Substitutions in a nanobody against L-2-amino-thiazoline-4-carboxylic acid hydrolase

The target was L-2-amino-thiazoline-4-carboxylic acid hydrolase from Spirochaetota, possibly just one domain of it. The site was a mostly helical surface with adjoining loops, mixing hydrophobic and charged side chains. All structures and binding effects described here came from computation rather than measurement.

Target sequence: MLSEADKRTIVQKLELIDYLYQRHGQAILDDVGRLESGRMHAIWVDIKSGANGPEDLLNVLWRDMGGEMGMAWTERRDEAGWLRLRCTSCPFADLARAHGYAAAGYALFCAGDHGIVSGFNPELEFSRSTTLMAGDDCCDHAYRLRGG

Starting nanobody, 125 residues: QVQLVESGGGSVQAGGSLRLSCAASGSTSRIAGLGWFRQAPGKEREGVAALVANSGRTYYADSVKGRFTVSLDNAKNTVYLQMNSLKPEDTALYYCAASVPSPGAAGKFGLKDYWGQGTQVTVSA

Predicted starting complex, target first:
Amino acid sequence: MLSEADKRTIVQKLELIDYLYQRHGQAILDDVGRLESGRMHAIWVDIKSGANGPEDLLNVLWRDMGGEMGMAWTERRDEAGWLRLRCTSCPFADLARAHGYAAAGYALFCAGDHGIVSGFNPELEFSRSTTLMAGDDCCDHAYRLRGG
Amino acid sequence: QVQLVESGGGSVQAGGSLRLSCAASGSTSRIAGLGWFRQAPGKEREGVAALVANSGRTYYADSVKGRFTVSLDNAKNTVYLQMNSLKPEDTALYYCAASVPSPGAAGKFGLKDYWGQGTQVTVSA
């Protein structure tokens, strides 16, 4: 769970990013997203869980970390080899959207998911077409071993 | 949450050996790095040895290279520090630390450090 101190700091960051975004445009959000994706990559290259496959990522990122954060999701596995999630609760999305900072929130929090996957295992494919941050019904993260 | 418990400290004469152990529990699958730090009386805490969880790559302070070896037993979630050719200047309180990606204010996740309580190593001349 995010502490009240963490929430205050996050809102301050989002406010700054949103201010710059409103004055200078999409390039600000693109830069923030690239920075955060790189940071996540650098952290997640160091994580080892089993063979670092899709099921291992589910265990570490969702069952362990997502559980700590109080996230809610469902899982399914399709015949094409995708592990597909439907996430319906995200405290980052709740916080950013409550303050009107969804675009900044996407750059700060959601763009980094690409870096998490690429760092954890460069042979994983990552797909996501909806996010709670953007106002959709769910985050539809999906993972598969390349060639799988 | 990660908990770290050190053991294996004690007193030894110069030239001797000790093996420290650090048992990790809790969110151990998220540990990105494990390391050993030490603090001698009147000195700042310093890094001694570190190990990256995924690659197994190790790093050592210049003062301990060739004498100390860090290793990880994944099955036991235990990191070890083998200390050989001990010198009086190795006398210190030795801490185990783990770096863990954690939710917080640093973007999506930041690295949070967890520390053990420490184990005393005393090397007499």

Both chains are numbered sequentially, without an antibody numbering scheme. Each step modified the incumbent, the best design so far, and was compared with it. Substitutions always refer to the nanobody.

Step 1 was R30L in CDR1. The arginine had packed against target V60, D64 and M65 and formed salt bridges with D64 and E68. Predicted affinity decreased sharply, and the starting design stayed. The variant could not be placed reliably on the target. Leucine offers hydrophobic surface but no charge, so losing the salt bridges was the likely cause.

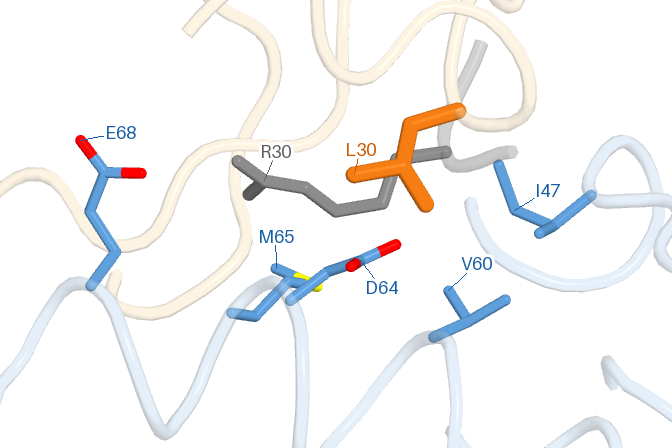
R30L near target V60, D64, M65 and E68, with the old side chain gray, the new one orange and target residues blue. These views use one predicted model apiece and draw its polar contacts as dashes; the text goes by what most predictions agree on, which may be fewer bonds.

Step 2 combined S27Y, R30Y, A106S and F109L. Besides R30's contacts, these involved a hydrogen bond from S27 to target D64 and backbone hydrogen bonds from A106 and F109 to target R39. The nanobody's F109, in CDR3, also lay against target M40, L61, M65, M69 and I116. Predicted affinity was far lower, with no dependable binding geometry. Losing R30's charge again could have been enough, though the effects were inseparable.

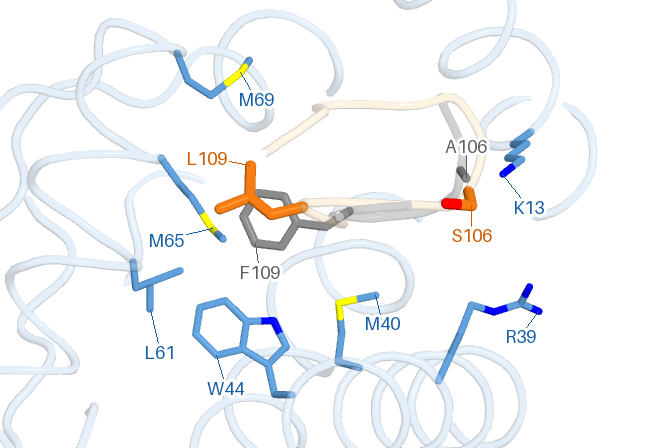
F109L and A106S near target K13, R39, M40, L61 and M65.

Step 3 brought S27K, I31V, N54Y and F109Y. S27 and F109 had the contacts just described, and I31 grazed target D46 and I47. N54, in CDR2, hydrogen-bonded to the backbone of target V45 and D46 and packed along D46, I47 and K48. The result was a large decrease in predicted affinity. K27 paired with target D64, but V31 made no lasting contact and Y54 kept only K48. Y109 lost the bond to R39 and repacked against target W44, L61, M65 and F92, while nanobody R30 and P101 lost some packing. The new salt bridge apparently could not offset these losses.

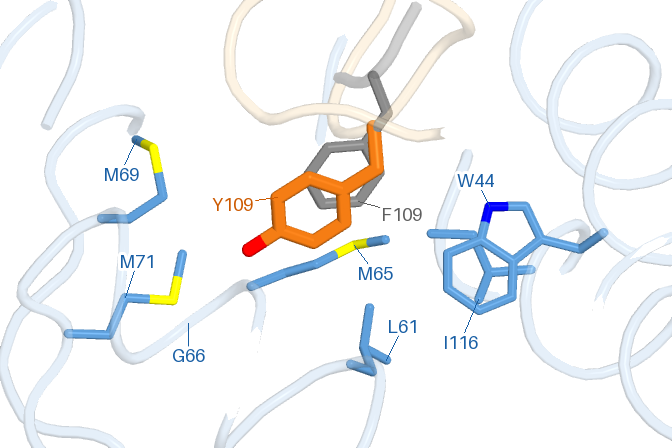
F109Y among target W44, L61, M65, M69 and I116.

Step 4 was G33R, at a CDR1 glycine with no persistent target contact. Predicted affinity increased, and this variant became the incumbent. R33 formed a salt bridge with target D46, probably helping because it added a complementary charge without giving up an existing contact.

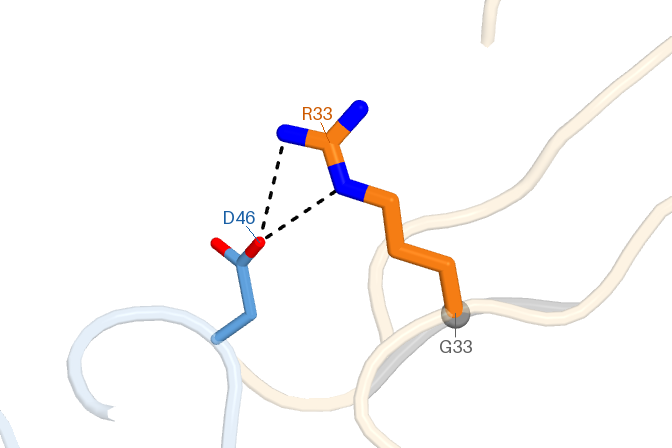
G33R beside target D46.

Step 5 introduced R30H, V52I, N54T and G107K. R30 held the acidic pair and N54 the target backbone, V52 rested on target D46, and G107 brushed target K13, E36 and F109. Predicted affinity was much lower, and no convincing complex emerged. Histidine, shorter and mostly neutral, was plausibly a poor stand-in for arginine, though the other substitutions may have contributed.

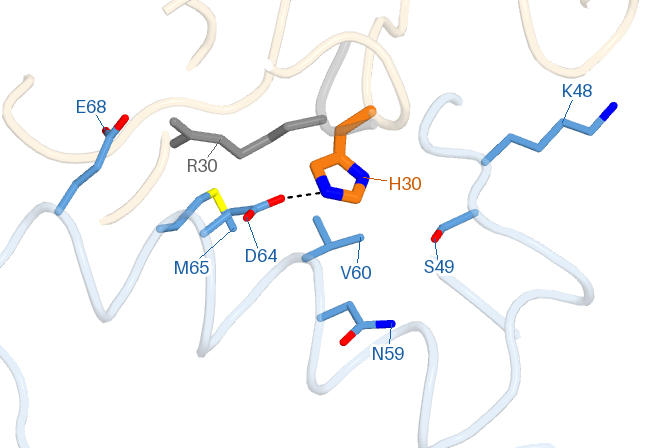
R30H near target V60, D64, M65 and E68.

Step 6 comprised S27R, S29N, N54V and F109L. S27 bonded to target D64, S29 skimmed I47 to S49, V60 and D64, and N54 bonded to V45 and D46. In this incumbent, nanobody F109 packed against target L61, M65 and I116. Predicted affinity decreased steeply, and the pose was uncertain. R30 was intact, so other changes could evidently undo the interface too, perhaps here the smaller side chain at 109 or the β-branched valine at 54.

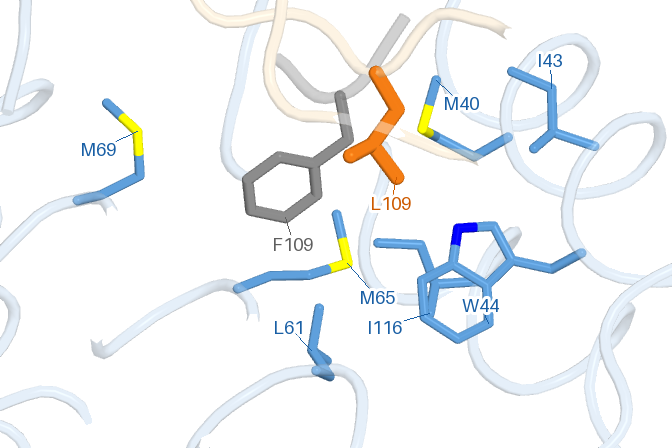
F109L among target M40, W44, L61, M65 and I116.

Step 7 made R30K, V52E, P103F and G107F. R30, V52 and G107 sat as before, while P103 lay on target M65, E68 and M69. Predicted affinity was far lower, again without a reliable pose. Keeping a positive charge at 30 did not preserve this combination, but lysine was not tested alone. A glutamate beside target D46 may also have been repelled.

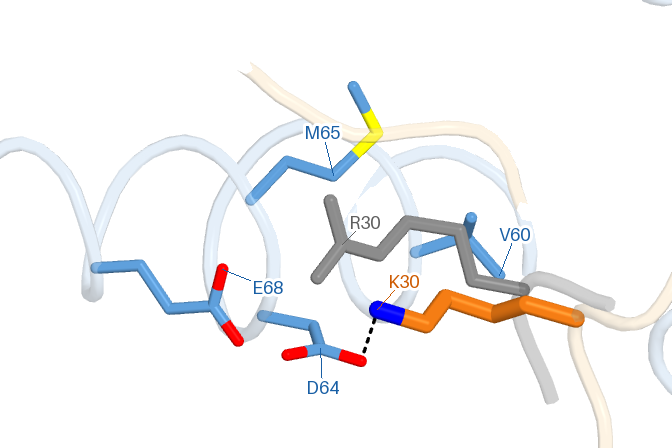
R30K near target V60, D64, M65 and E68.

Step 8 was G104K, at a CDR3 glycine in only fleeting contact with target L2 and D6. A large decrease in predicted affinity followed. The nanobody adopted a different pose, with K104 forming a salt bridge to target D113, hydrogen-bonding to the backbone of target F109 and packing on I116. Nanobody K108 had been D113's partner, so the new lysine may have competed for it, or the loop may have needed glycine's flexibility.

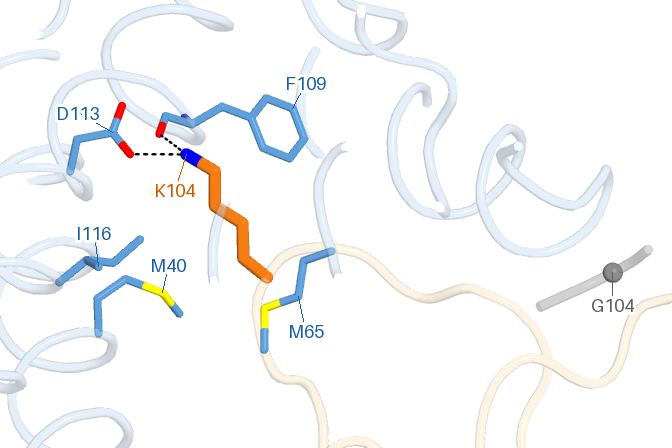
G104K with target M40, M65, F109, D113 and I116, the old binder superimposed on the new pose.

Step 9 combined R33Y, N54K, P103K and K108G. R33 paired with target D46, N54 bonded to the neighboring backbone, and P103 covered M65, E68 and M69. K108 lay along target F92 and F109 and reached D113. Predicted affinity decreased greatly, and the placement could not be trusted. Removing the charged partners of both D46 and D113 was a plausible reason.

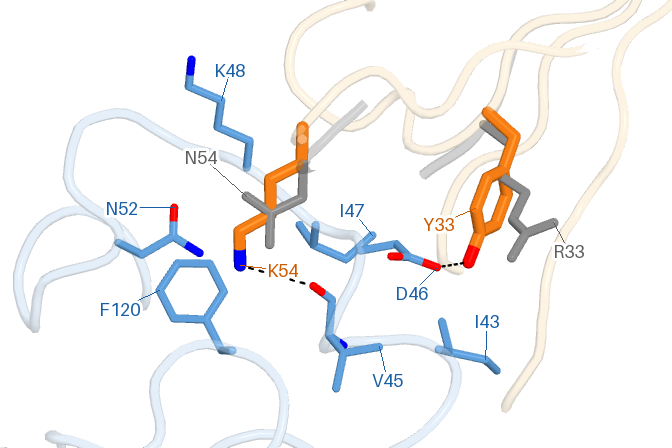
N54K and R33Y near target V45, D46, I47 and K48.

Step 10 introduced N54R, P101L, S102R and P103L. N54 and P103 had their earlier contacts, P101 packed against target I43, W44, I47 and M65, and S102 had no stable partner. Predicted affinity was higher, and all these substitutions were carried forward. R54 kept the backbone bond to target D46 and, though no longer bonded to V45, reached N52 and the backbone of F120. R102 formed a salt bridge with target D6. The leucines retained the prolines' packing, except against I43. Nanobody A106 gained a backbone bond to target K13, and F109 gained one to R39 along with packing on W44, while R30 left V60. Longer polar reach and preserved hydrophobic cover may both have helped, but no substitution could be credited individually.

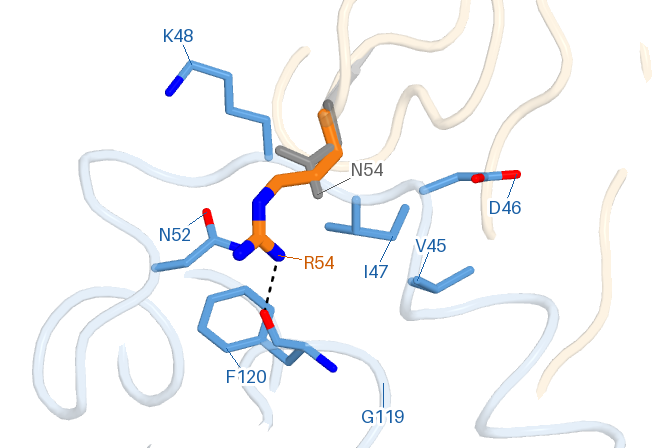
N54R with target V45, D46, I47, K48, N52 and F120.

Step 11 brought S29M, L101S, F109Y and G110D. S29 lightly touched target I47, K48 and V60, and G110 did the same with R39 and I43. L101 and nanobody F109 shared target W44 and M65, with F109 also covering M40, L61, M69 and I116. Predicted affinity was far lower, and no well-defined complex was found. Adding polar groups over this hydrophobic patch probably cost packing and carried a desolvation penalty.

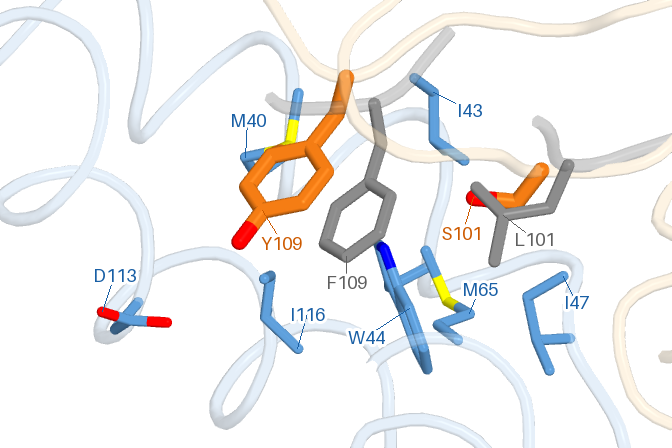
F109Y and L101S near target M40, W44, I47, M65 and I116.

Step 12 comprised S29F, I31L, F109L and G110R. S29, I31 and G110 were marginal contacts, whereas F109 spanned the hydrophobic patch and bonded to target R39. Predicted affinity decreased substantially. L109 reached only target M40, W44 and M65, and the other new side chains contributed little contact. CDR3 rearranged its partners: R102 lost target D6, A106 traded K13 for D6 and I10, and K108 left F92 and gained E36. Leucine may have underfilled the site, letting the loop shift.

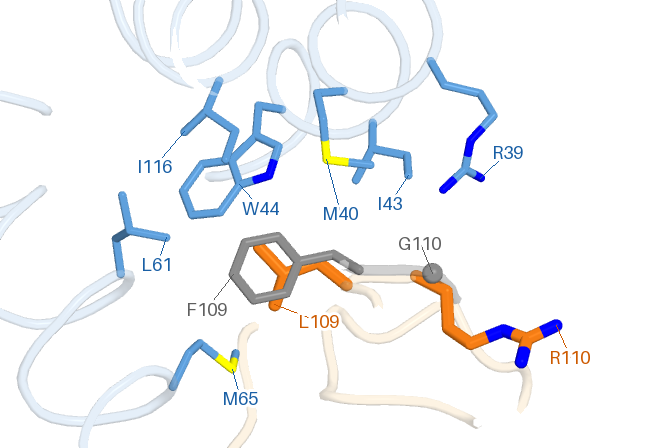
F109L and G110R with target R39, M40, I43, W44 and M65.

Step 13 made T28I, S29K, S55D and V100G. Of the old residues, only S29 touched the target, and then lightly, at I47, K48 and V60. Predicted affinity increased, giving a new incumbent with all these substitutions. K29 packed against target V60, while I28, D55 and G100 stayed out of regular contact. The unchanged nanobody R57 gained a salt bridge to target D46, and R54 lost its packing on K48. The benefit may have been partly indirect, through loop conformation, and the contacts did not reveal which substitution mattered.

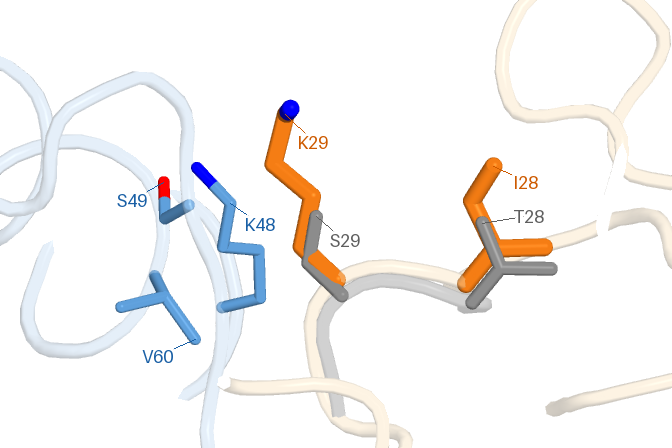
S29K and T28I near target K48, S49 and V60.

Step 14 was A32Y, where the alanine rested on target D46. Predicted affinity was much lower, so the incumbent stayed. Y32 packed on target D46 and I47, and R54 regained K48, but R54's backbone hydrogen bond to D46 disappeared. The bulky ring probably pushed the two backbones apart.

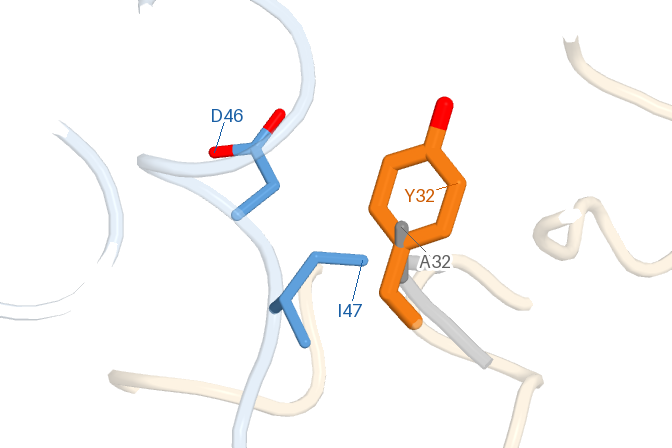
A32Y beside target D46 and I47.

Step 15 was K108F, replacing the lysine that lay along target F92 and F109 and paired with D113. Predicted affinity decreased by a wide margin. F108 packed against target E36, R39 and F109 instead. Nanobody R102 also lost target D6, and nanobody F109 lost M69. Despite its aromatic neighbors, this position seemed to need lysine's combination of an aliphatic stem and a charged tip.

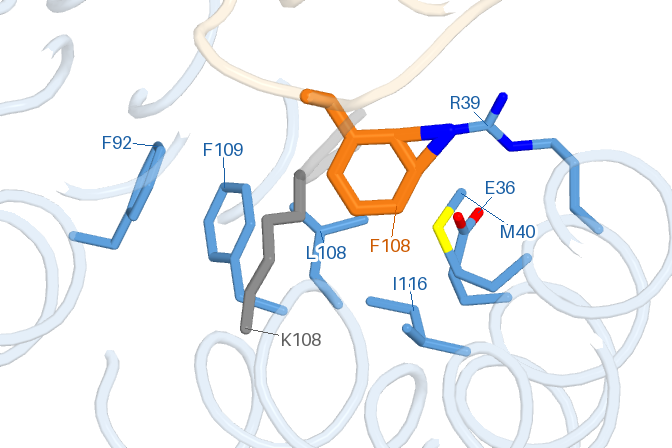
K108F with target E36, R39, F92 and F109.

Step 16 combined R30N, R54P, G107S and F109S. R30 paired with target D64 and E68, and R54 bonded to the backbone of V45, D46, G119 and F120. G107 brushed residues including target K13 and E36, and nanobody F109 filled the hydrophobic patch. Predicted affinity was far lower, with no credible pose. Anchors in every CDR had gone at once, and proline cannot donate a backbone hydrogen bond, so several causes were likely.

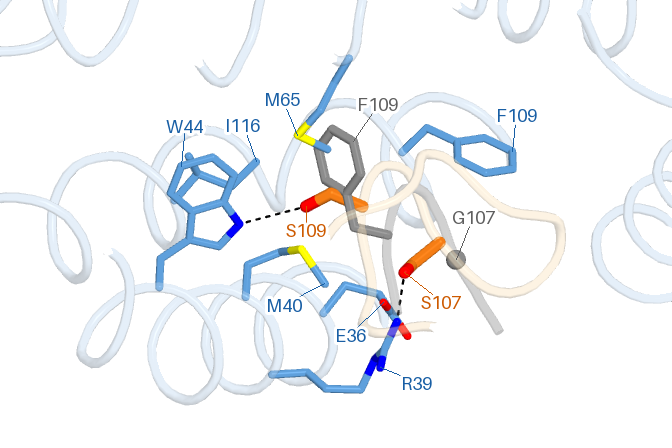
F109S and G107S near target E36, R39, M40, W44 and M65.

The best design was the one from step 13, carrying T28I, S29K, G33R, N54R, S55D, V100G, P101L, S102R and P103L. Its predicted affinity was far higher than that of the starting nanobody, and its interface was modelled with confidence.

Final sequence: QVQLVESGGGSVQAGGSLRLSCAASGSIKRIARLGWFRQAPGKEREGVAALVARDGRTYYADSVKGRFTVSLDNAKNTVYLQMNSLKPEDTALYYCAASGLRLGAAGKFGLKDYWGQGTQVTVSA

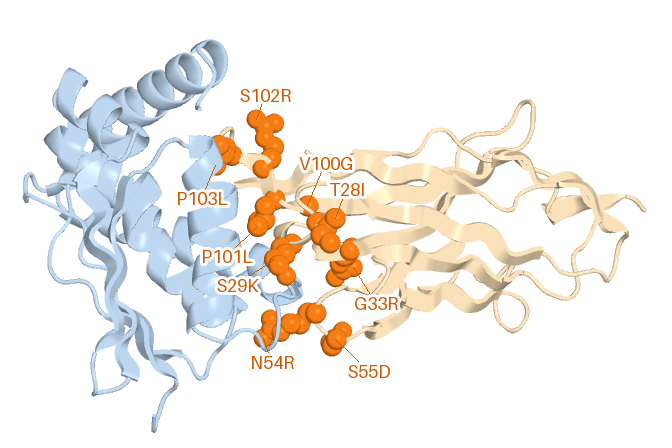
The final complex, target pale blue and binder pale orange, with side chains that differ from the start as orange spheres.

The predictions favored a binder that covered the target's hydrophobic patch and met the surrounding acids with positive charges. Nanobody R30 served target D64 and E68, R33 and R57 served D46, R102 reached D6, and K108 reached D113. Single substitutions supported R30, R33 and K108 most directly. The patch around target W44, M65 and M69 suited leucines at nanobody 101 and 103 and phenylalanine at 109, although that evidence came from combined changes. At 54, the favored arginine preserved the backbone pairing with target D46 and extended toward G119 and F120. The predictions argued against bulk at 32, lysine in place of G104, smaller or more polar residues at 109, and trading the charges at 30 or 108 for hydrophobic contact.